A tryptophan, paired with a second right beside it on a helix, is the most distinctive feature of this site on a metallophosphoesterase from Sporomusaceae. Nearby lie a tyrosine, a strand bearing a phenylalanine, and several charged side chains. The binder is a helical miniprotein of 72 residues.

Target sequence: MKRLGILSDTHGNLQLLKQAVEETGPVDMWLHAGDYIRDARWLATWCPVPVIAVAGNCDRPGDGKVEEFVEIENLLIWLTHGHRQHVKNGRGDLVWWAEQYGAQIAVYGHTHQNENQVQNSVLIFNPGSLDHFRDEAPSWGRVSIENGKVVEAEILHFQGFEPFSIEK

Starting binder sequence: SLWEAFRRANAASGGSLTPPRFLASNSALRNRVARLDQAHPAELRSIYERYESGELSDEEFLRRIEALLARQ

Here is the predicted structure of the unmutated complex.
């Protein structure tokens, strides 16, 4: 079993990032979908597992790659921030490109809204954001792969956090 | 050329590849396509759509991709 921690849109909230990593437990790799790629680099300075990250729309030009492809047990994971796929207007471009790349998992961010759905046989996964000035509670993700299959995909929230209800 | 590379890969696979699948078949080609999408998003999408519609043959598709790569 391979476990992937998934973060995005951490926006310099390094204490929350550290807490999220601690609460996730053991993983084999971290993915970070951007905003900011430098937060993922900070994570890489102390985390004992590989950290793969892409630049988001708020990162500077040249800060890093804007797309990454990771293969785990013959599953192809496409990591992108999503702003170039216009994900605030729907996920049509993201799904279409995932199909063209042959990706089984598309990890994205940008919207600050977590998502964990399958569309056209592609797992569409957005871990959400650690930026807690939003209407949604801070979130990140964990995906487990075994025998070339996604066996678990979860949106995680801080322990002891009482999320505001949608009526608030 | 991409056309010649595709023909070799397709022969080795028993004729089961399409050009878009060939471009997705390894990390180097996928990364090159991703960089084209960064540099020429509308033109790249048009080439793919024209192939899907049947307007472009396998060879025409790959030659247009290769020409776009040469412009980077």
């Amino acid at each position: 079993m391979k476990r992937l921690g998934i973060l995005s849109d951490t926006h310099g909230n390094l204490q929350l990032l550290k807490q999220a990593v601690e609460e996730t437990g053991p993983v084999d790799m971290w993915l970070h979908a951007g905003d900011y790629i430098r937060d993922a680099r900070w994570l890489a300075t102390w985390c004992p597992v590989p950290v793969i990250a892409v630049a988001g729309n708020c990162d500077r030009p040249g800060d890093g790659k804007v797309e990454e492809f990771v293969e785990i047990e013959n599953l192809l994971i496409w990591l992108t921030h999503g702003h170039r796929q216009h994900v605030k207007n729907g996920r049509g471009d993201l799904v279409w490109w995932a199909e063209q790349y042959g990706a089984q998992i598309a990890v994205y961010g940008h919207t600050h809204q977590n998502e964990n759905q399958v569309q056209n046989s592609v797992l569409i996964f957005n871990p959400g954001s650690l930026d807690h000035f939003r209407d949604e509670a801070p979130s990140w993700g964990r995906v487990s792969i075994e025998n070339g299959k996604v066996v678990e995909a979860e949106i995680l929230h801080f322990q002891g956090f009482e999320p505001f209800s949608i009526e608030k | 050329s991409l056309w010649e590379a595709f023909r070799r890969a397709n022969a080795a696979s028993g004729g089961s590849l399409t050009p878009p699948r060939f471009l997705a078949s390894n990390s180097a080609l996928r990364n090159r396509v991703a960089r084209l999408d960064q540099a020429h998003p509308a033109e790249l999408r048009s080439i793919y759509e024209r192939y899907e519609s049947g307007e472009l043959s396998d060879e025409e598709f790959l030659r247009r991709i290769e020409a776009l790569l040469a412009r980077q």

All structures and binding outcomes here are computational estimates, and none has been measured. Each round alters the working design, meaning the strongest candidate up to that point, and is compared with it.

## Round 1: V33R and D37R

What happens when helix 3 of the binder receives the changes V33R and D37R? V33 rests against the target's W97 and Y101. D37 also touches W97, forms a salt bridge with the target's R84, and shares a backbone hydrogen bond with it.

Predicted affinity falls sharply, and the starting design stays. The variant cannot be placed reliably on the target. D37R would set one positive charge against another, while V33R would crowd a long, charged side chain against aromatic rings. Either could be responsible.

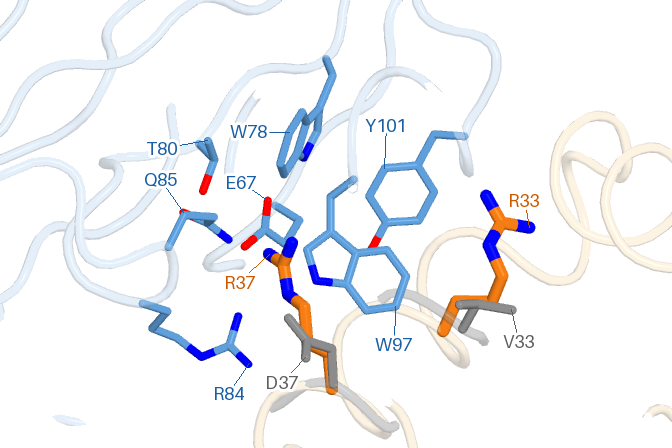
V33R and D37R near the target's R84, W97 and Y101, with old side chains in gray, new ones in orange and target residues in blue. Each close-up shows one of several predicted models, with close polar atoms joined by dashes; the text goes by what most predictions agree on, which may be fewer bonds.

## Round 2: R45L

Can leucine stand in for arginine in R45L? On the binder's helix 4, R45 forms a salt bridge with the target's D93 and lies against W96.

The change is predicted to be severely damaging and is dropped. No dependable bound arrangement emerges. Leucine could offer the tryptophan a nonpolar surface, but it is shorter and has no charge to pair with D93, which probably matters here.

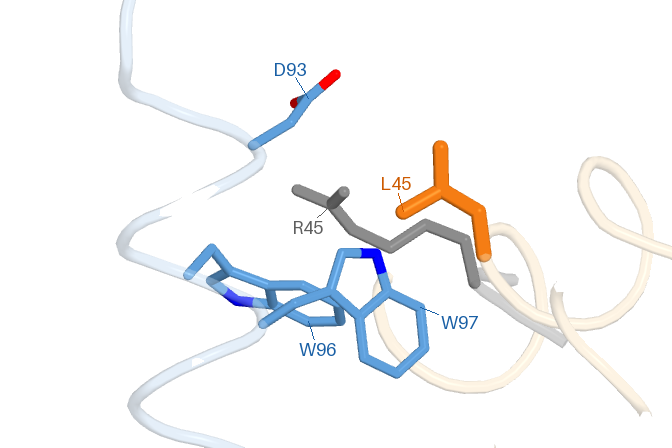
R45L with the target's D93, W96 and W97.

## Round 3: R30T and R45K

How does the binder fare with R30T and R45K together? R30, on helix 3, lies across the target's strand residues F69 and L76, and R45 still pairs with D93 beside W96.

This variant is predicted to bind far more weakly, so neither change is kept. Its position on the target is uncertain. Lysine retains the charge but lacks the flat guanidinium group that lets arginine both stack on a ring and grip a carboxylate. That may be the cost, though the threonine could contribute too.

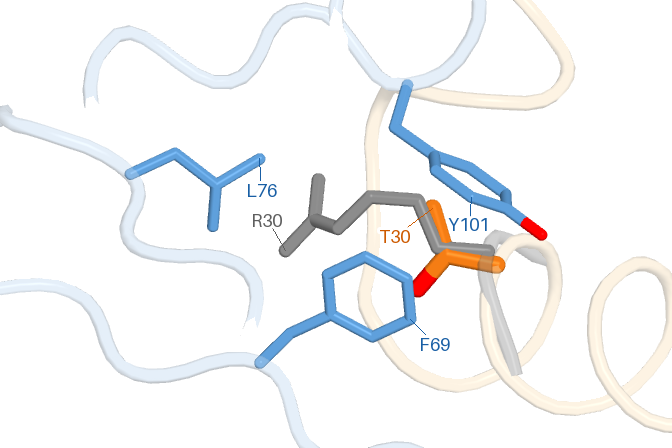
R30T beside the target's F69, L76 and Y101.

## Round 4: Q38G

What does removing a side chain do in Q38G? The binder's Q38, on helix 3, leans on the target's loop residues V66 and R84.

Predicted affinity drops steeply, and glutamine stays. G38 makes no consistent contact with the target. Besides giving up that packing, glycine favors helices poorly, so it may loosen the segment that presents the neighboring D37.

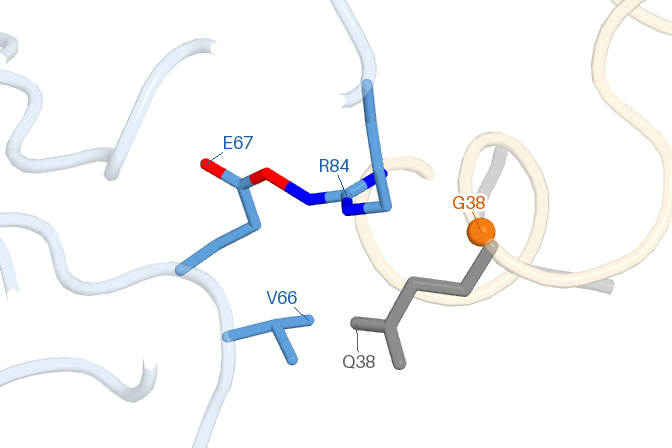
Q38G with the target's V66, E67 and R84.

## Round 5: R30V and E52W

What follows from combining R30V on helix 3 with E52W on helix 4? The binder's R30 touches the target's F69 and L76, while E52 hydrogen bonds to W96 and Q100 and rests against W96.

The pair is predicted to be advantageous, and both changes enter the working design. V30 now contacts the target's E67. W52 lies against Q100 and hydrogen bonds to it, including to its backbone, and the binder's D37 gains a hydrogen bond to W97. A compact valine may let helix 3 settle better, but this round alone cannot divide the credit.

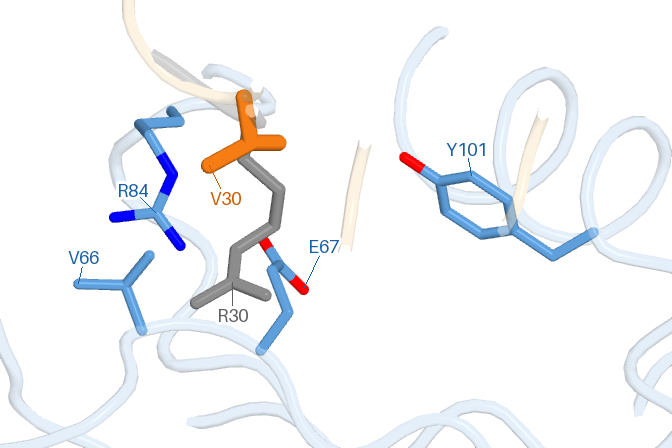
R30V with the target's V66, E67, R84 and Y101.

## Round 6: W52E

What if W52E restores the glutamate while V30 remains? The binder's W52 has been resting on the target's Q100 and hydrogen bonding to it.

The reversal is predicted to be tolerated, with no real gain or loss, so the working design keeps W52. E52 only grazes the target's E99 and Q100. Elsewhere, the binder's R21 gains a hydrogen bond to the backbone of Y101, A24 meets E67, and V30 meets V66. Since the tryptophan appears dispensable, R30V probably supplied most of the previous gain.

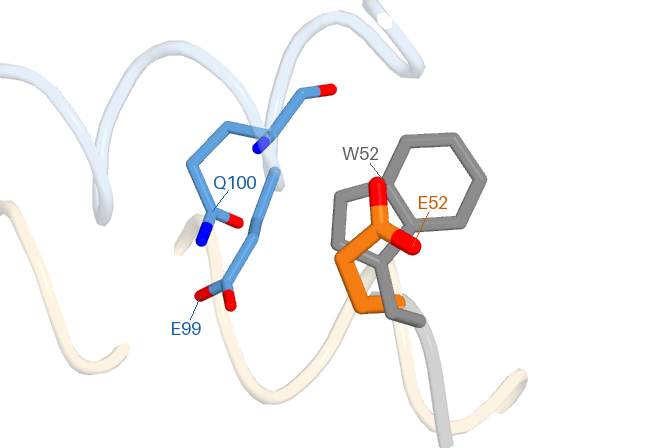
W52E beside the target's E99 and Q100.

## Round 7: A24Y

How does an aromatic ring on helix 2 behave in A24Y? In the working design, the binder's A24 sits against the target's F69 and Y101.

The variant is predicted to bind much more weakly and is set aside. The modelling finds no convincing placement for it. Where a methyl group already reaches the target's rings, there is probably too little room for tyrosine.

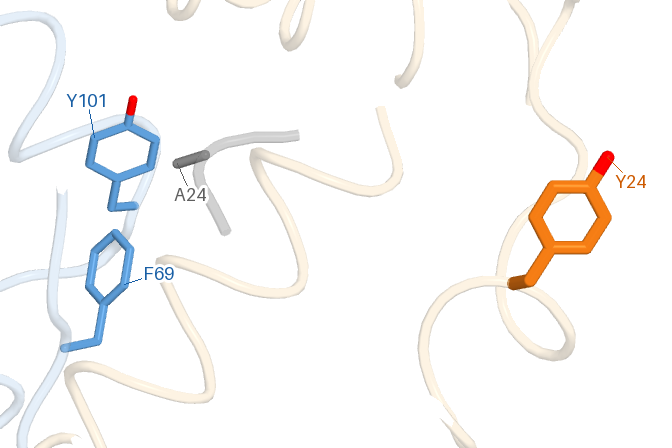
A24Y with the target's F69 and Y101.

## Round 8: Y48M

Can methionine do the job of tyrosine in Y48M? From the binder's helix 4, Y48 contacts the target's W96, W97 and Q100.

Predicted affinity falls a long way, and tyrosine is retained. Yet M48 touches the same target residues, and the binder's A24 adds a contact with E67, so the contacts alone do not explain the loss. A broad, rigid ring may fit the tryptophans better than a flexible chain does.

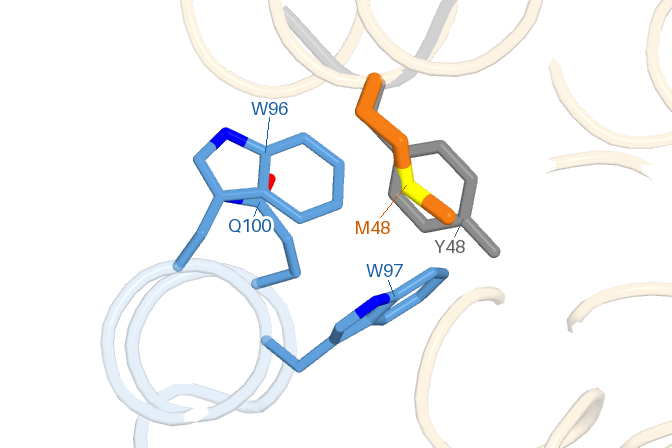
Y48M against the target's W96, W97 and Q100.

## Round 9: A34K

What comes of lengthening a helix 3 side chain with A34K? The binder's A34 currently lies against the target's R84.

The lysine is predicted to be highly damaging and is not carried forward. How this variant would sit on the target is unclear. Added bulk in a close fit and positive charge next to R84 are both plausible causes.

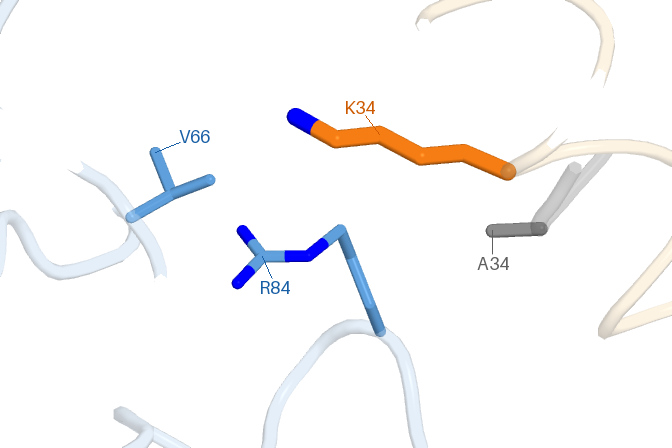
A34K near the target's V66 and R84.

## Round 10: Q38I and R45K

How do Q38I and R45K act in combination? In the working design, the binder's Q38 only brushes the target's H86, while R45 keeps its salt bridge to D93 and its contact with W96.

Predicted affinity is far lower, and both changes are discarded. No trustworthy complex is obtained. Every replacement of R45 has now accompanied a large loss, which suggests a need for arginine itself. Lysine has not been tried alone, however, and the branched isoleucine may share the blame.

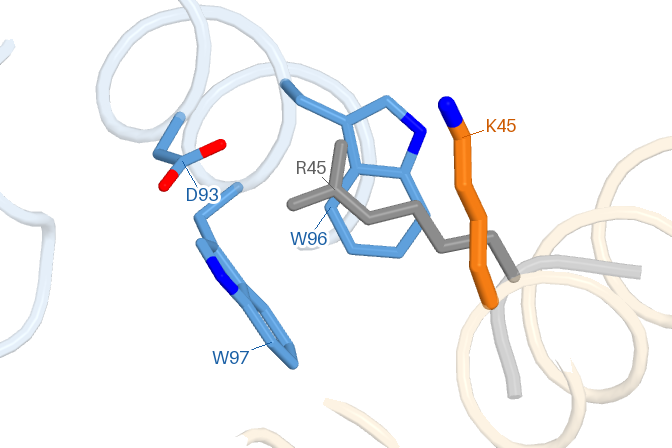
R45K with the target's D93, W96 and W97.

## Round 11: R21I and N31Q

What is the effect of R21I on helix 2 together with N31Q on helix 3? The binder's R21 stretches over the target's F69, L76 and Y101, whereas N31 makes only glancing contact with R84.

The pair is predicted to weaken binding greatly, leaving the working design as it was. The variant has no well-defined position on the target. Isoleucine may be too short to cover the surface that arginine spans, although an effect of N31Q cannot be excluded.

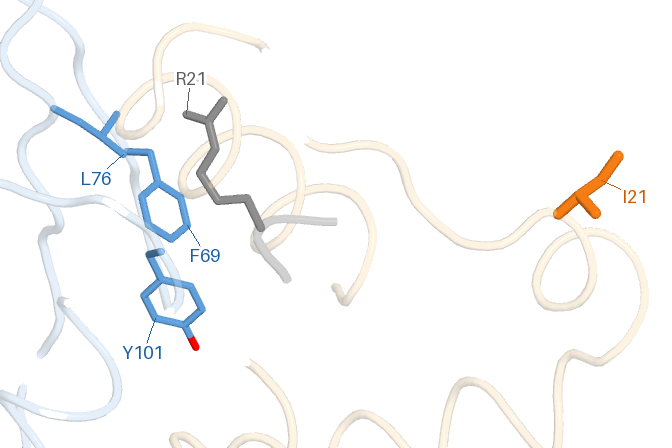
R21I with the target's F69, L76 and Y101.

## Round 12: S25Q

What does a longer polar side chain do in S25Q? The binder's S25, on helix 2, just skims the target's K65.

Predicted affinity is essentially unchanged, and serine stays. Q25 reaches the target's F69, but the new contact brings no clear benefit. This position probably lies at the rim of the interface, with room for either side chain.

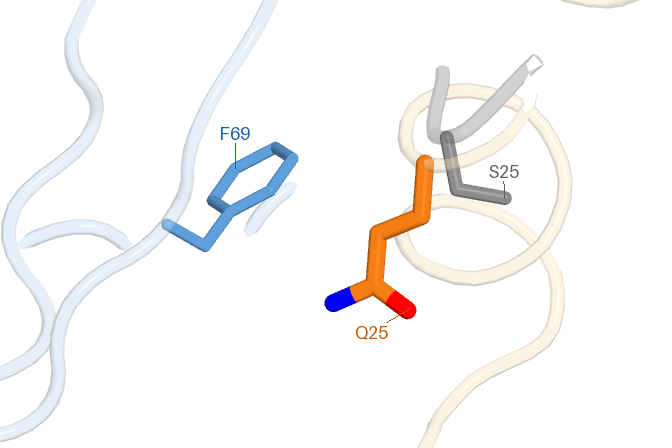
S25Q beside the target's F69.

## Round 13: L44Y and Y48S

What if L44Y and Y48S move the tyrosine one turn along helix 4? The binder's L44 rests on the target's W97, and Y48 meets W96, W97 and Q100.

This variant is predicted to bind far more weakly and is abandoned. It cannot be docked with any certainty. Serine probably leaves the tryptophans uncovered, and a ring at position 44 may crowd W97 without filling the gap, though the two effects are not separated.

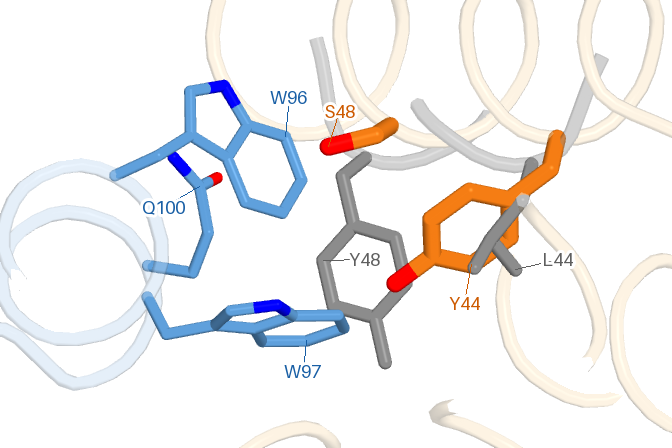
L44Y and Y48S with the target's W96, W97 and Q100.

## Round 14: Y48T

How does threonine serve in Y48T? The change again replaces the binder's ring that lies against the target's W96, W97 and Q100, this time with L44 in place.

It is predicted to be very damaging, so Y48 remains. No reliable binding geometry is found. Threonine keeps a hydroxyl but has little reach. Taken with methionine and serine, it suggests that the aromatic ring is what suits this spot.

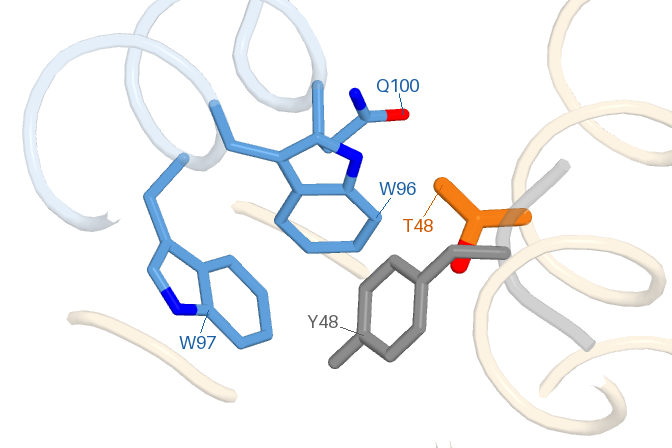
Y48T with the target's W96, W97 and Q100.

## Round 15: S27V

What happens when S27V puts a nonpolar side chain on helix 3? The binder's S27 hydrogen bonds to the backbone of the target's V66.

Predicted affinity rises, and V27 joins the working design. The valine itself only lightly touches the target's F69, E71 and L76, but the binder shifts its position. Its V30 now meets F69 and Y101, and V33 meets Y101, while R21 leaves F69, L76 and Y101. The gain likely comes from this reseating, which brings the valines of helix 3 onto the aromatic surface.

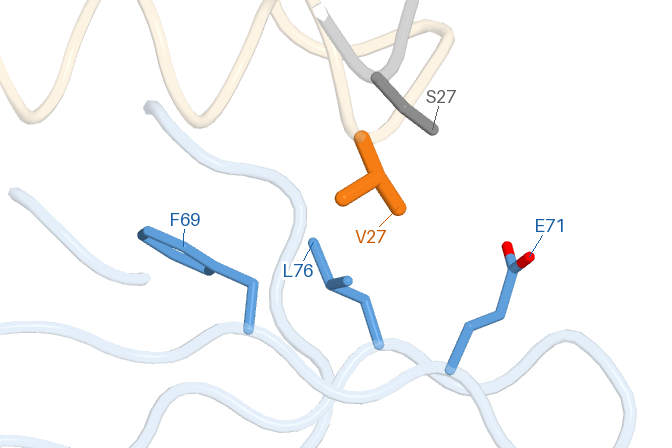
S27V near the target's F69, E71 and L76.

## Round 16: E49R

What does reversing a charge on helix 4 do in E49R? The binder's E49 has only a faint contact with the target's W96.

The variant is predicted to bind much more weakly, and glutamate is kept. R49 finds no lasting partner on the target, and the binder shifts again. Its V30 loses F69 and Y101 and V33 loses Y101, while R21 returns to L76 and Y101 and A24 meets F69. Undoing the valine packing may account for the loss, though the contacts do not show why this change causes the shift.

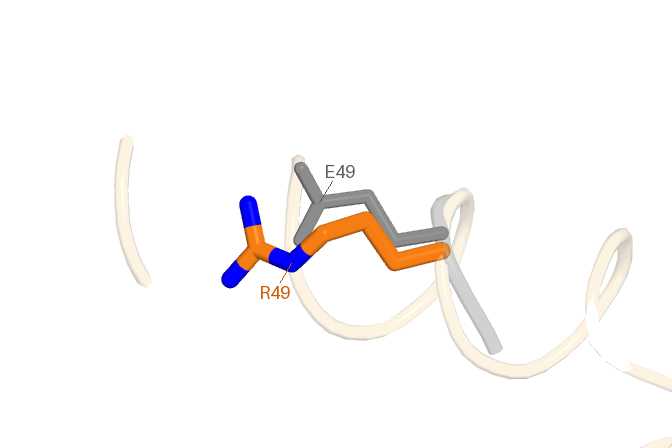
Close-up of E49R, with no target residue near enough to be drawn.

## What this target wants

The best design overall comes from round 15 and carries S27V, R30V and E52W. It is predicted to bind far more tightly than the starting design, with a confidently modelled interface.

Final binder sequence: SLWEAFRRANAASGGSLTPPRFLASNVALVNRVARLDQAHPAELRSIYERYWSGELSDEEFLRRIEALLARQ

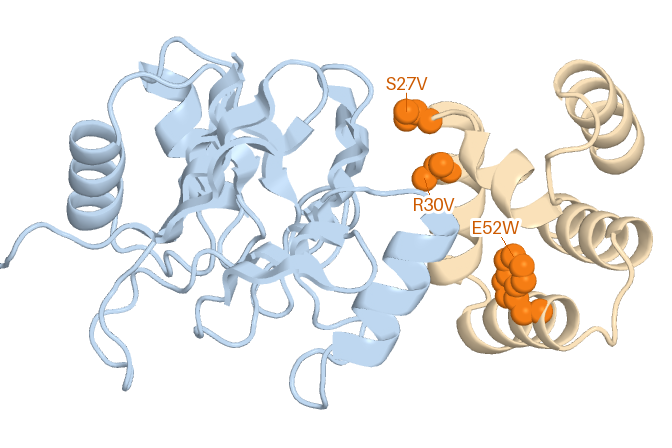
The whole final complex, with the target in pale blue, the binder in pale orange and side chains that differ from the start as orange spheres.

On the binder's helix 4, the predictions favor an aromatic ring at position 48, against the target's W96, W97 and Q100, and arginine at 45, pairing with D93 beside W96. L44 adds nonpolar contact with W97. Position 52 accepts tryptophan or glutamate, while 49 does better as glutamate than as arginine despite its slight contact.

On helices 2 and 3, they favor small or compact nonpolar side chains. The binder's A24, V30, V33 and A34 gather around the target's Y101, with V30 and A34 also touching F69, and valine at 27 appears to encourage this arrangement. The acidic D37 pairs with the target's R84, and Q38 rests against V66 and R84, although D37, like V33 and L44, is never changed on its own.

The predictions argue against bulk at binder positions 24 and 34, positive charge facing the target's R84, glycine at 38, and giving up R45 or the ring of Y48. An extra contact need not help, and the way a change seats the whole binder can matter more than what the new side chain touches.